# Designing a minibinder against a Vibrionaceae integron gene cassette protein

The target was an integron gene cassette protein from Vibrionaceae.

Target sequence: MNFDVERFKRSCVYQVAIDIETNTVEIGFSWYPDKTESLILIGLLSMSYQPDFTDEPPWMCLDFSVEFIHSMDELEQSEVLWEKGANALKDLSFPIYRFHAGSADFVFSAVCQEIEVSCIS

Starting binder sequence: SRAVPLTENVVLVPSNPDARAELLEETEDEDVYRLYVPPGSGSDRAINPRRRAGRFALDLNLFEERDGIPIWRLRIRRL

The two are predicted to dock like this:
């Protein structure tokens, strides 16, 4: 993980793009007045999302955190709904990440294997 | 781009336009779908989970993999 977590605590989320074929999520962040940057969550295992029904995007992040998960025992039940014997999951290389971005009204969380900053303009 | 919006700012971006949503369960509190991309098709099928009115949350979990094809479970919950 090669980015400054503290910088994102004052950002806004304007888009979450999920690719179910490549198991990735791209999260679009913006900072006033016009800076944007994306994080790409790779090897996505789970995510949860609650939009802010009181406002239009982009939505400000008051909370932003990345936790390490060091073993299967640290995963919550809601994060491990995969079918027994799924080949893609038996070769997980720890640590993996628990990602959170949100506020009182909007919430995004995910478990993924890698996080990258998008350098695509 | 063949983005399929789930909410105003959350989209599914299938690498394959034939990605599918199969309804597995429907209750008063939630809908549950299986999401995947079928092999070998460039057909006119599309992902169209039913959008729920009112307040809701989305949960997406990698559920299994069949022949290299990831299969996801999407839950749309009424809040």
């Amino acid at each position: 993980m090669n980015f400054d977590v503290e910088r994102f605590k004052r950002s806004c989320v304007y888009q979450v793009a999920i690719d179910i074929e490549t198991n990735t999520v791209e999260i679009g962040f913006s900072w006033y007045p016009d800076k944007t940057e994306s994080l790409i969550l790779i090897g996505l295992l789970s995510m949860s999302y609650q939009p802010d029904f009181t406002d239009e995007p982009p939505w400000m992040c008051l909370d932003f955190s990345v936790e390490f998960i060091h073993s299967m025992d640290e995963l919550e039940q809601s994060e491990v709904l995969w079918e027994k014997g799924a080949n893609a999951l038996k070769d997980l290389s720890f640590p993996i990440y628990r990602f959170h971005a949100g506020s009182a009204d909007f919430v995004f969380s995910a478990v993924c294997q890698e996080i990258e900053v998008s350098c695509i303009s | 781009s063949r983005a399929v919006p789930l909410t105003e700012n959350v989209v599914l971006v299938p690498s394959n336009p034939d990605a599918r949503a199969e309804l597995l369960e429907e209750t008063e509190d939630e809908d549950v779908y299986r999401l995947y991309v079928p092999p070998g098709s460039g057909s006119d099928r599309a992902i169209n989970p039913r959008r729920r009115a009112g307040r809701f949350a989305l949960d997406l979990n990698l559920f299994e993999e069949r022949d290299g094809i990831p299969i996801w479970r999407l839950r749309i919950r009424r809040l």

All structures and binding effects described here were predicted by computation, and none was measured.

## The paired strands and their surroundings

The first candidate changed binder leucine 12 to isoleucine, which greatly weakened the predicted interaction. Leu12 had rested against target Ile18, whereas the variant could not be placed reliably on the target. Isoleucine branches closer to the backbone, so this strand position may have been sensitive to shape.

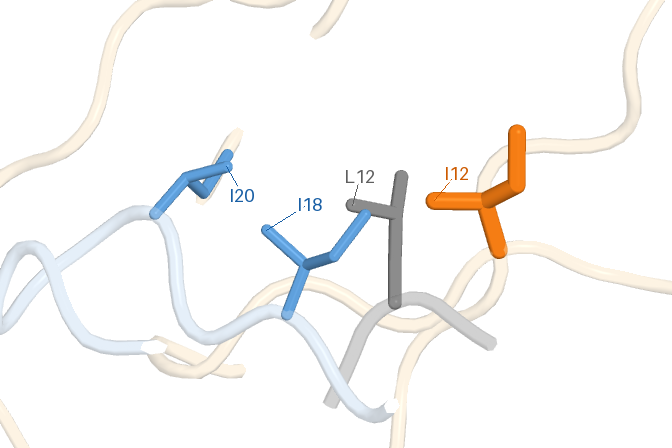
Leucine 12 to isoleucine, overlaid on the earlier pose, with the old side chain gray, the new one orange and target Ile18 and Ile20 blue. The close-ups each come from a single predicted structure, whose polar contacts are dashed; the text counts only contacts that most of the models share.

Changing asparagine 9 to methionine and alanine 57 to threonine appeared to impair modelled binding severely. Binder Asn9 had hydrogen-bonded to target Tyr49 and Val16, and binder Ala57 had touched target Gln50. No dependable complex emerged, and the effects of the two changes could not be separated.

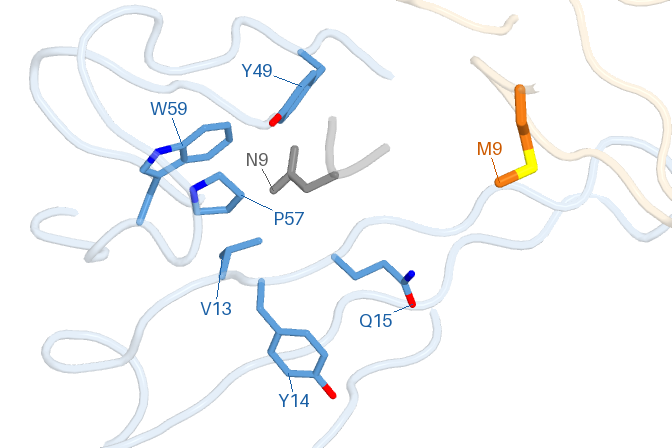
Asparagine 9 to methionine, overlaid on the earlier pose, near target Tyr49, Pro57 and Trp59.

With aspartate 59 changed to tyrosine, asparagine 61 to leucine and proline 70 to asparagine, the design ended up a far weaker predicted binder. The original residues had contacted target Ser48, Ser78 and Glu21, respectively. Leucine could not have reproduced asparagine's hydrogen bond to the Ser78 backbone, but without a trustworthy bound structure the cause stayed open.

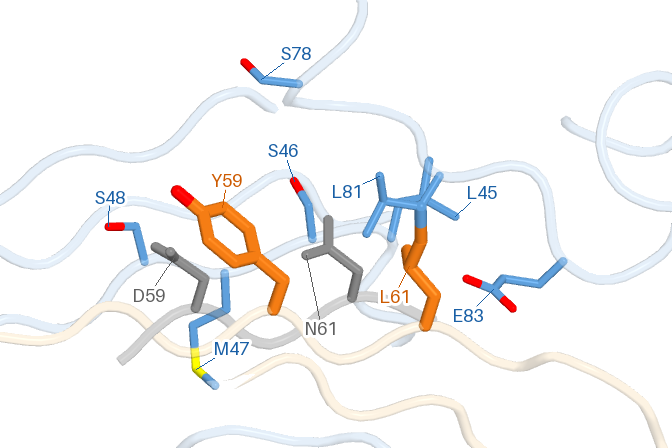
Asparagine 61 to leucine and aspartate 59 to tyrosine, near target Ser48, Ser78 and Leu81.

For leucine 58 to valine, predicted binding was higher, and this candidate became the running best. Both residues paired with the backbone of target Tyr49. Elsewhere, binder Arg55 gained hydrogen bonds to the backbone of target Pro51 and Asp52, and binder Glu8 no longer sat beside the like charge of target Glu56. Valine favors strands and may have steadied this one.

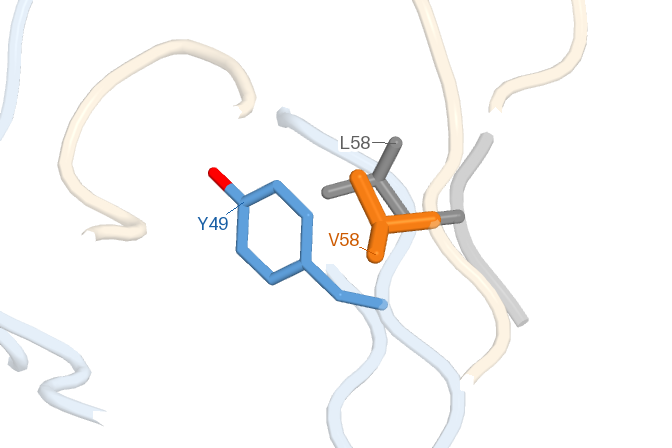
Leucine 58 to valine, beside target Tyr49.

The candidate changing aspartate 59 to tryptophan was predicted to bind far less tightly than the running best. Binder Asp59 had hydrogen-bonded to target Ser48, and the variant found no convincing placement. The large indole ring probably fitted poorly beside that target strand.

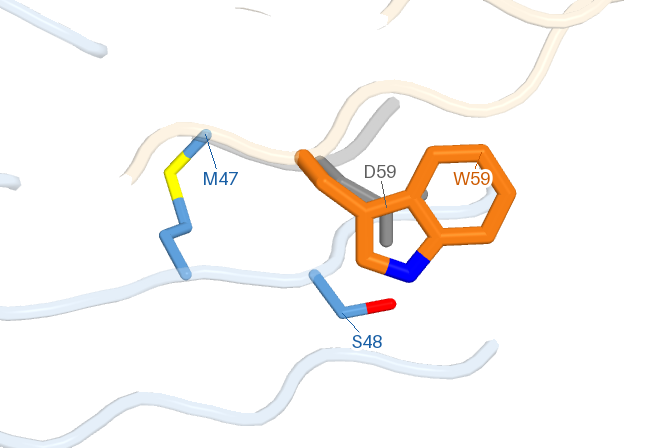
Aspartate 59 to tryptophan, beside target Met47 and Ser48.

In a word, the prediction for valine 10 to serine with phenylalanine 63 to isoleucine was worse. Binder Ile63 still touched target Leu81 and Glu83, but Ser10 gave up valine's packing against target Val16 and Tyr49. The binder shifted, and its Asn9 lost contacts too. This suggested a cost from the small, polar serine, although neither change was tested alone.

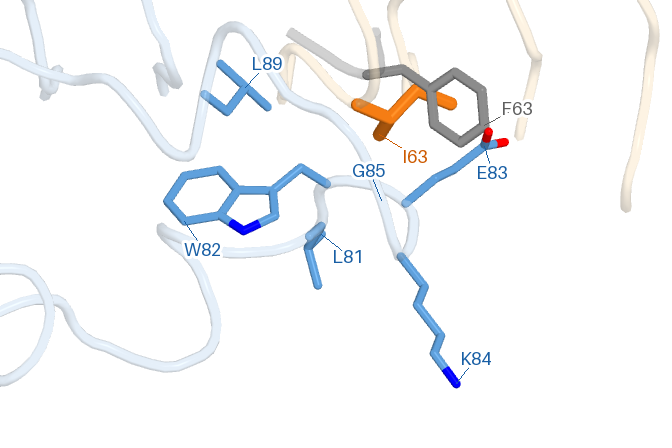
Phenylalanine 63 to isoleucine, near target Leu81, Trp82 and Glu83.

Changing valine 37 to arginine and proline 70 to leucine sharply weakened the computed interaction. Binder Val37 had lain against target Ile20 and Glu21, and binder Pro70 against target Glu21 and Asn23. Arginine might have complemented the glutamate, yet no reliable complex formed, perhaps because the larger side chains crowded the site.

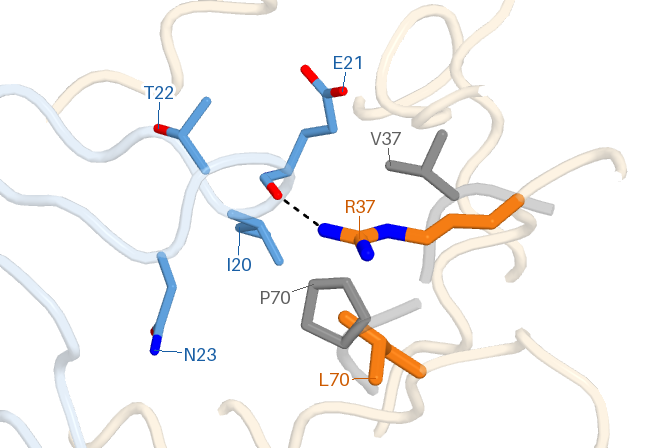
Valine 37 to arginine and proline 70 to leucine, around target Ile20, Glu21 and Asn23.

Arginine 55 to isoleucine with leucine 60 to serine appeared to impair predicted binding greatly, leaving the binder's position uncertain. Binder Arg55 had bonded to the backbone of target Pro51 and Asp52, while binder Leu60 had packed against target Ile18 and Met47. Losing either the hydrogen-bond donor or the hydrophobic cover could have been responsible.

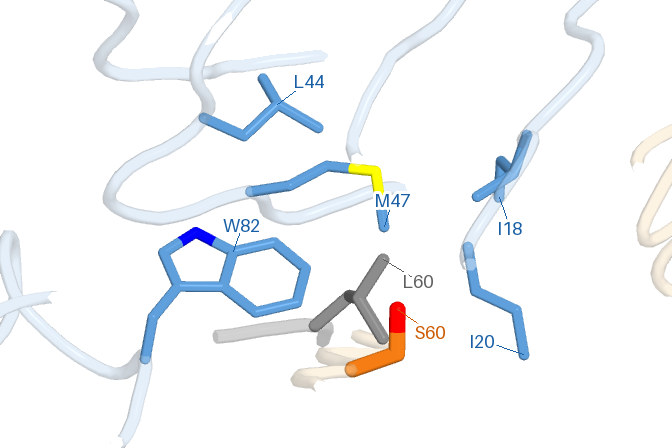
Leucine 60 to serine, near target Ile18, Ile20 and Met47.

## Around target Ile18, Glu21 and Met47

With aspartate 44 changed to alanine, arginine 45 to leucine and glutamate 65 to aspartate, the design ended up a stronger predicted binder, and all three changes were carried forward. Binder Asp44 and Arg45 had made no lasting contact, but Leu45 now packed against target Ile18, and Ala44 grazed it. Asp65 lost the faint contacts of Glu65.

The binder also shifted: its Gly42 and Ser43 backbones gained hydrogen bonds to target Glu21 and Asp19, while its Asn9 let go of target Val16, Pro57 and Trp59. Offering nonpolar side chains to Ile18 plausibly helped, though no single change could be credited.

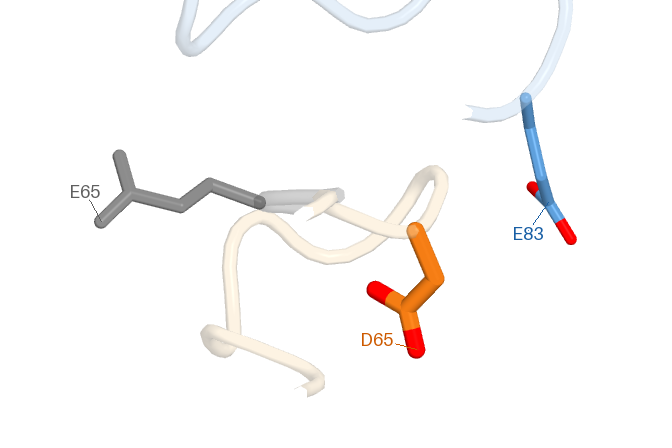
Glutamate 65 to aspartate, near target Glu83, with the old binder overlaid on the new pose.

For asparagine 16 to lysine, predicted binding was much lower, with no credible bound arrangement. Binder Asn16 had bonded to target Glu21 through its backbone, which lysine could in principle also have done, so the contacts did not explain the loss.

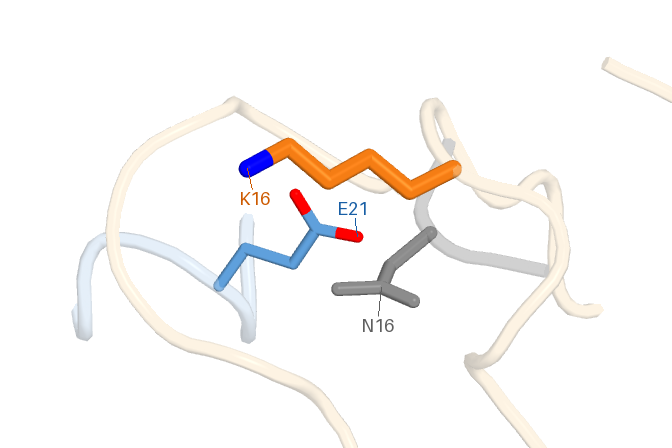
Asparagine 16 to lysine, beside target Glu21.

The candidate combining asparagine 16 to lysine with leucine 60 to phenylalanine was expected to bind far less tightly than the running best. The original residues had contacted target Glu21 and Met47, and the variant could not be positioned with confidence. Lysine alone had done the same, so this revealed little about phenylalanine.

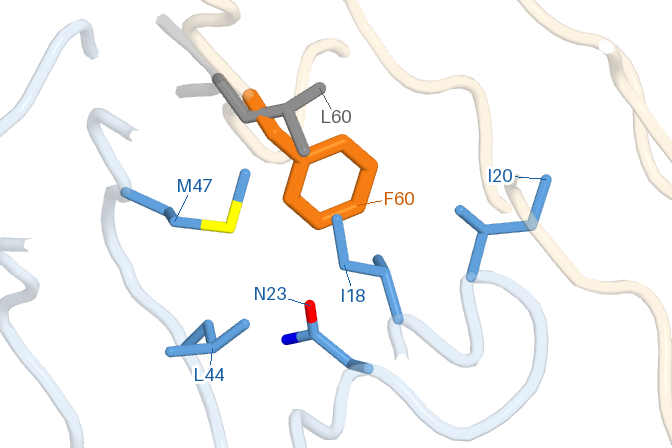
Leucine 60 to phenylalanine, near target Ile20, Asn23, Leu44 and Met47.

Leucine 60 to phenylalanine alone could be summed up as far worse in the prediction. Binder Phe60 kept leucine's backbone bond and packing with target Met47 and also reached target Ile20 and Leu44, but binder Leu62 lost its packing against target Leu45. The ring may have been too bulky for this hydrophobic patch, gaining contacts at the expense of fit.

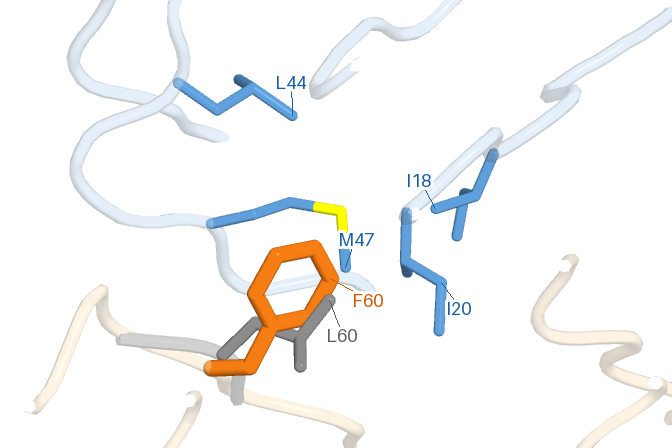
Leucine 60 to phenylalanine, among target Ile18, Ile20, Leu44 and Met47.

## Around target Leu44, Leu45 and Leu81

Changing leucine 62 to proline and aspartate 65 to leucine weakened the modelled interaction. Binder Pro62 touched target Leu45 and Trp82 but lost leucine's backbone hydrogen bond to Leu45, while position 65 stayed out of steady contact. Proline lacks the amide hydrogen used in strand pairing, making it the likelier cause.

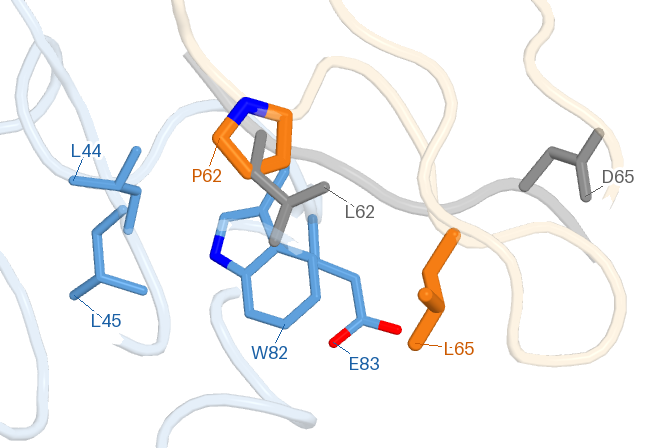
Leucine 62 to proline and aspartate 65 to leucine, with target Leu45, Trp82 and Glu83.

Glycine 54 to serine with phenylalanine 63 to leucine appeared to improve predicted binding, and both changes entered the running best. Binder Ser54, like glycine, only brushed target Phe53. Binder Leu63 kept its contact with target Leu81, gave up packing against target Trp82 and Glu83, and gained a backbone hydrogen bond with target Gly85. The smaller side chain may have let the backbones meet, though serine could also have contributed.

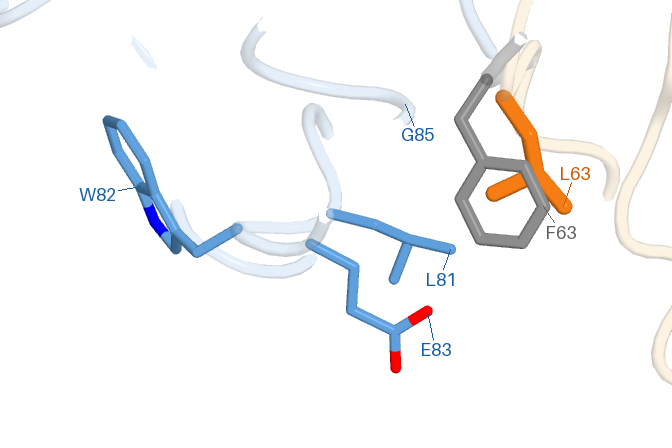
Phenylalanine 63 to leucine, near target Leu81, Trp82, Glu83 and Gly85.

With tryptophan 72 changed to valine, the design ended up a much weaker predicted binder. Binder Trp72 had hydrogen-bonded to the backbone of target Ile20 and nestled against Ile20, Asn23 and Leu44. Val72 kept none of these contacts, and the binder moved. Valine presumably lacked both the reach and the donor that this site called for.

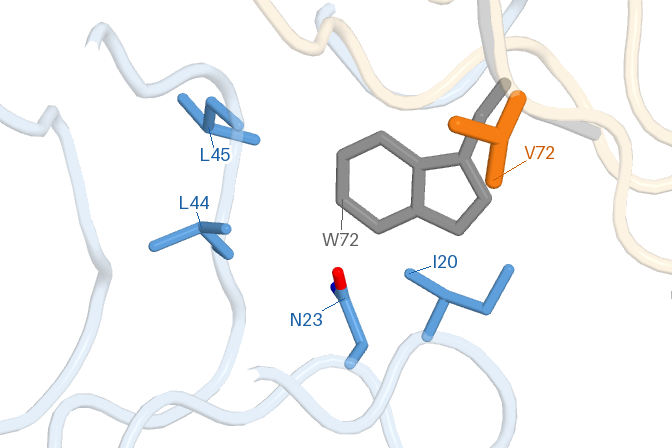
Tryptophan 72 to valine, near target Ile20, Asn23 and Leu44.

## The polar surface at target Glu21 and Ser48

For serine 15 to tyrosine with alanine 57 to methionine, computed binding was far lower. Binder Met57 met target Gln50 as alanine had, but Tyr15 lost serine's hydrogen bond to target Glu21, and binder Ser43 lost its side-chain bond to the same residue. Tyrosine may have disrupted the loops around Glu21, although methionine could not be cleared.

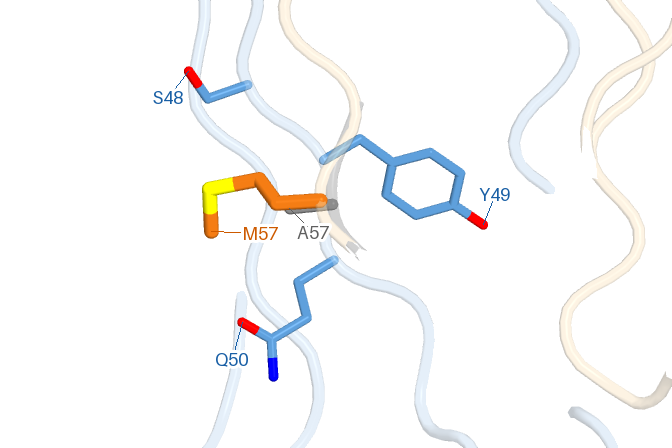
Alanine 57 to methionine, beside target Ser48, Tyr49 and Gln50.

The candidate changing proline 39 to glutamate was predicted to bind less tightly than the running best. Both residues only skimmed target Glu21, and binder Ile47 gained contact with target Ile18, so the contacts offered no clear explanation. Repulsion between glutamates or a looser binder loop were possibilities.

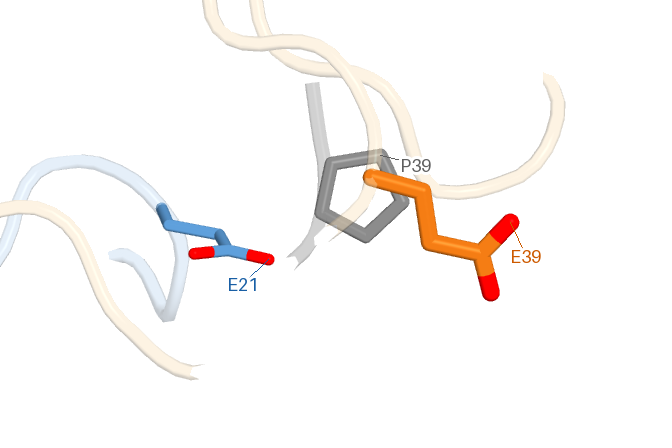
Proline 39 to glutamate, near target Glu21.

In a word, the predicted effect of aspartate 59 to threonine was neutral, and the running best kept aspartate. Binder Thr59 traded the hydrogen bond to target Ser48 for glancing contact with Met47 and Ser48, and binder Ala57 parted from target Gln50. The bond therefore seemed dispensable, pointing to bulk as tryptophan's earlier problem.

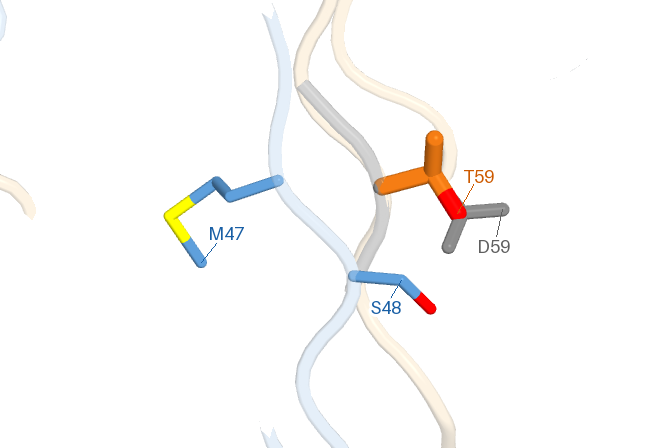
Aspartate 59 to threonine, beside target Met47 and Ser48.

## The whole interface

The best design overall carried leucine 58 to valine, aspartate 44 to alanine, arginine 45 to leucine, glutamate 65 to aspartate, glycine 54 to serine and phenylalanine 63 to leucine. It was predicted to bind far better than the start, with a confidently modelled interface.

Final binder sequence: SRAVPLTENVVLVPSNPDARAELLEETEDEDVYRLYVPPGSGSALAINPRRRASRFAVDLNLLEDRDGIPIWRLRIRRL

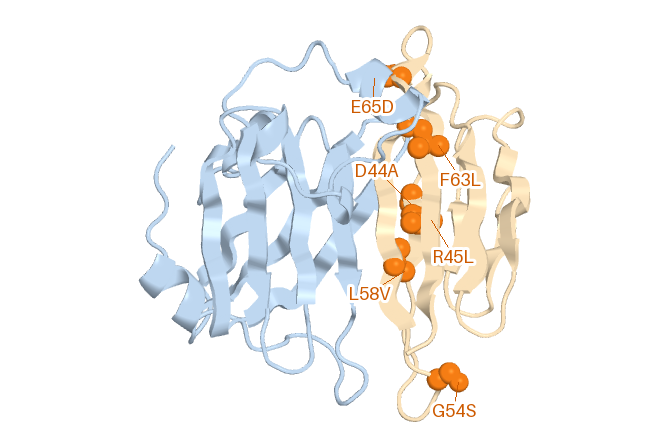
The final complex, with the target pale blue, the binder pale orange and side chains that differ from the start as orange spheres.

The predictions favored a binder strand whose Val58, Leu60 and Leu62 paired with the backbones of target Tyr49, Met47 and Leu45, followed by Leu63 against target Leu81 and Gly85. Moderately sized aliphatic side chains suited these positions, while position 59 accepted aspartate or threonine. Around target Ile18 and Ile20, they favored hydrophobic cover from binder Leu12, Val37 and Leu45, together with the large, hydrogen-bonding ring of Trp72. Target Glu21 was best met by small hydrogen-bond donors: binder Ser15, Ser43 and the backbones of Gly40 and Gly42.

They disfavored aromatic bulk at binder positions 59 and 60, isoleucine at 12, lysine at 16, glutamate at 39 and valine at 72. Less certainly, because these came with other changes, they also argued against serine at 10 or 60, tyrosine at 15 and proline within the pairing strand.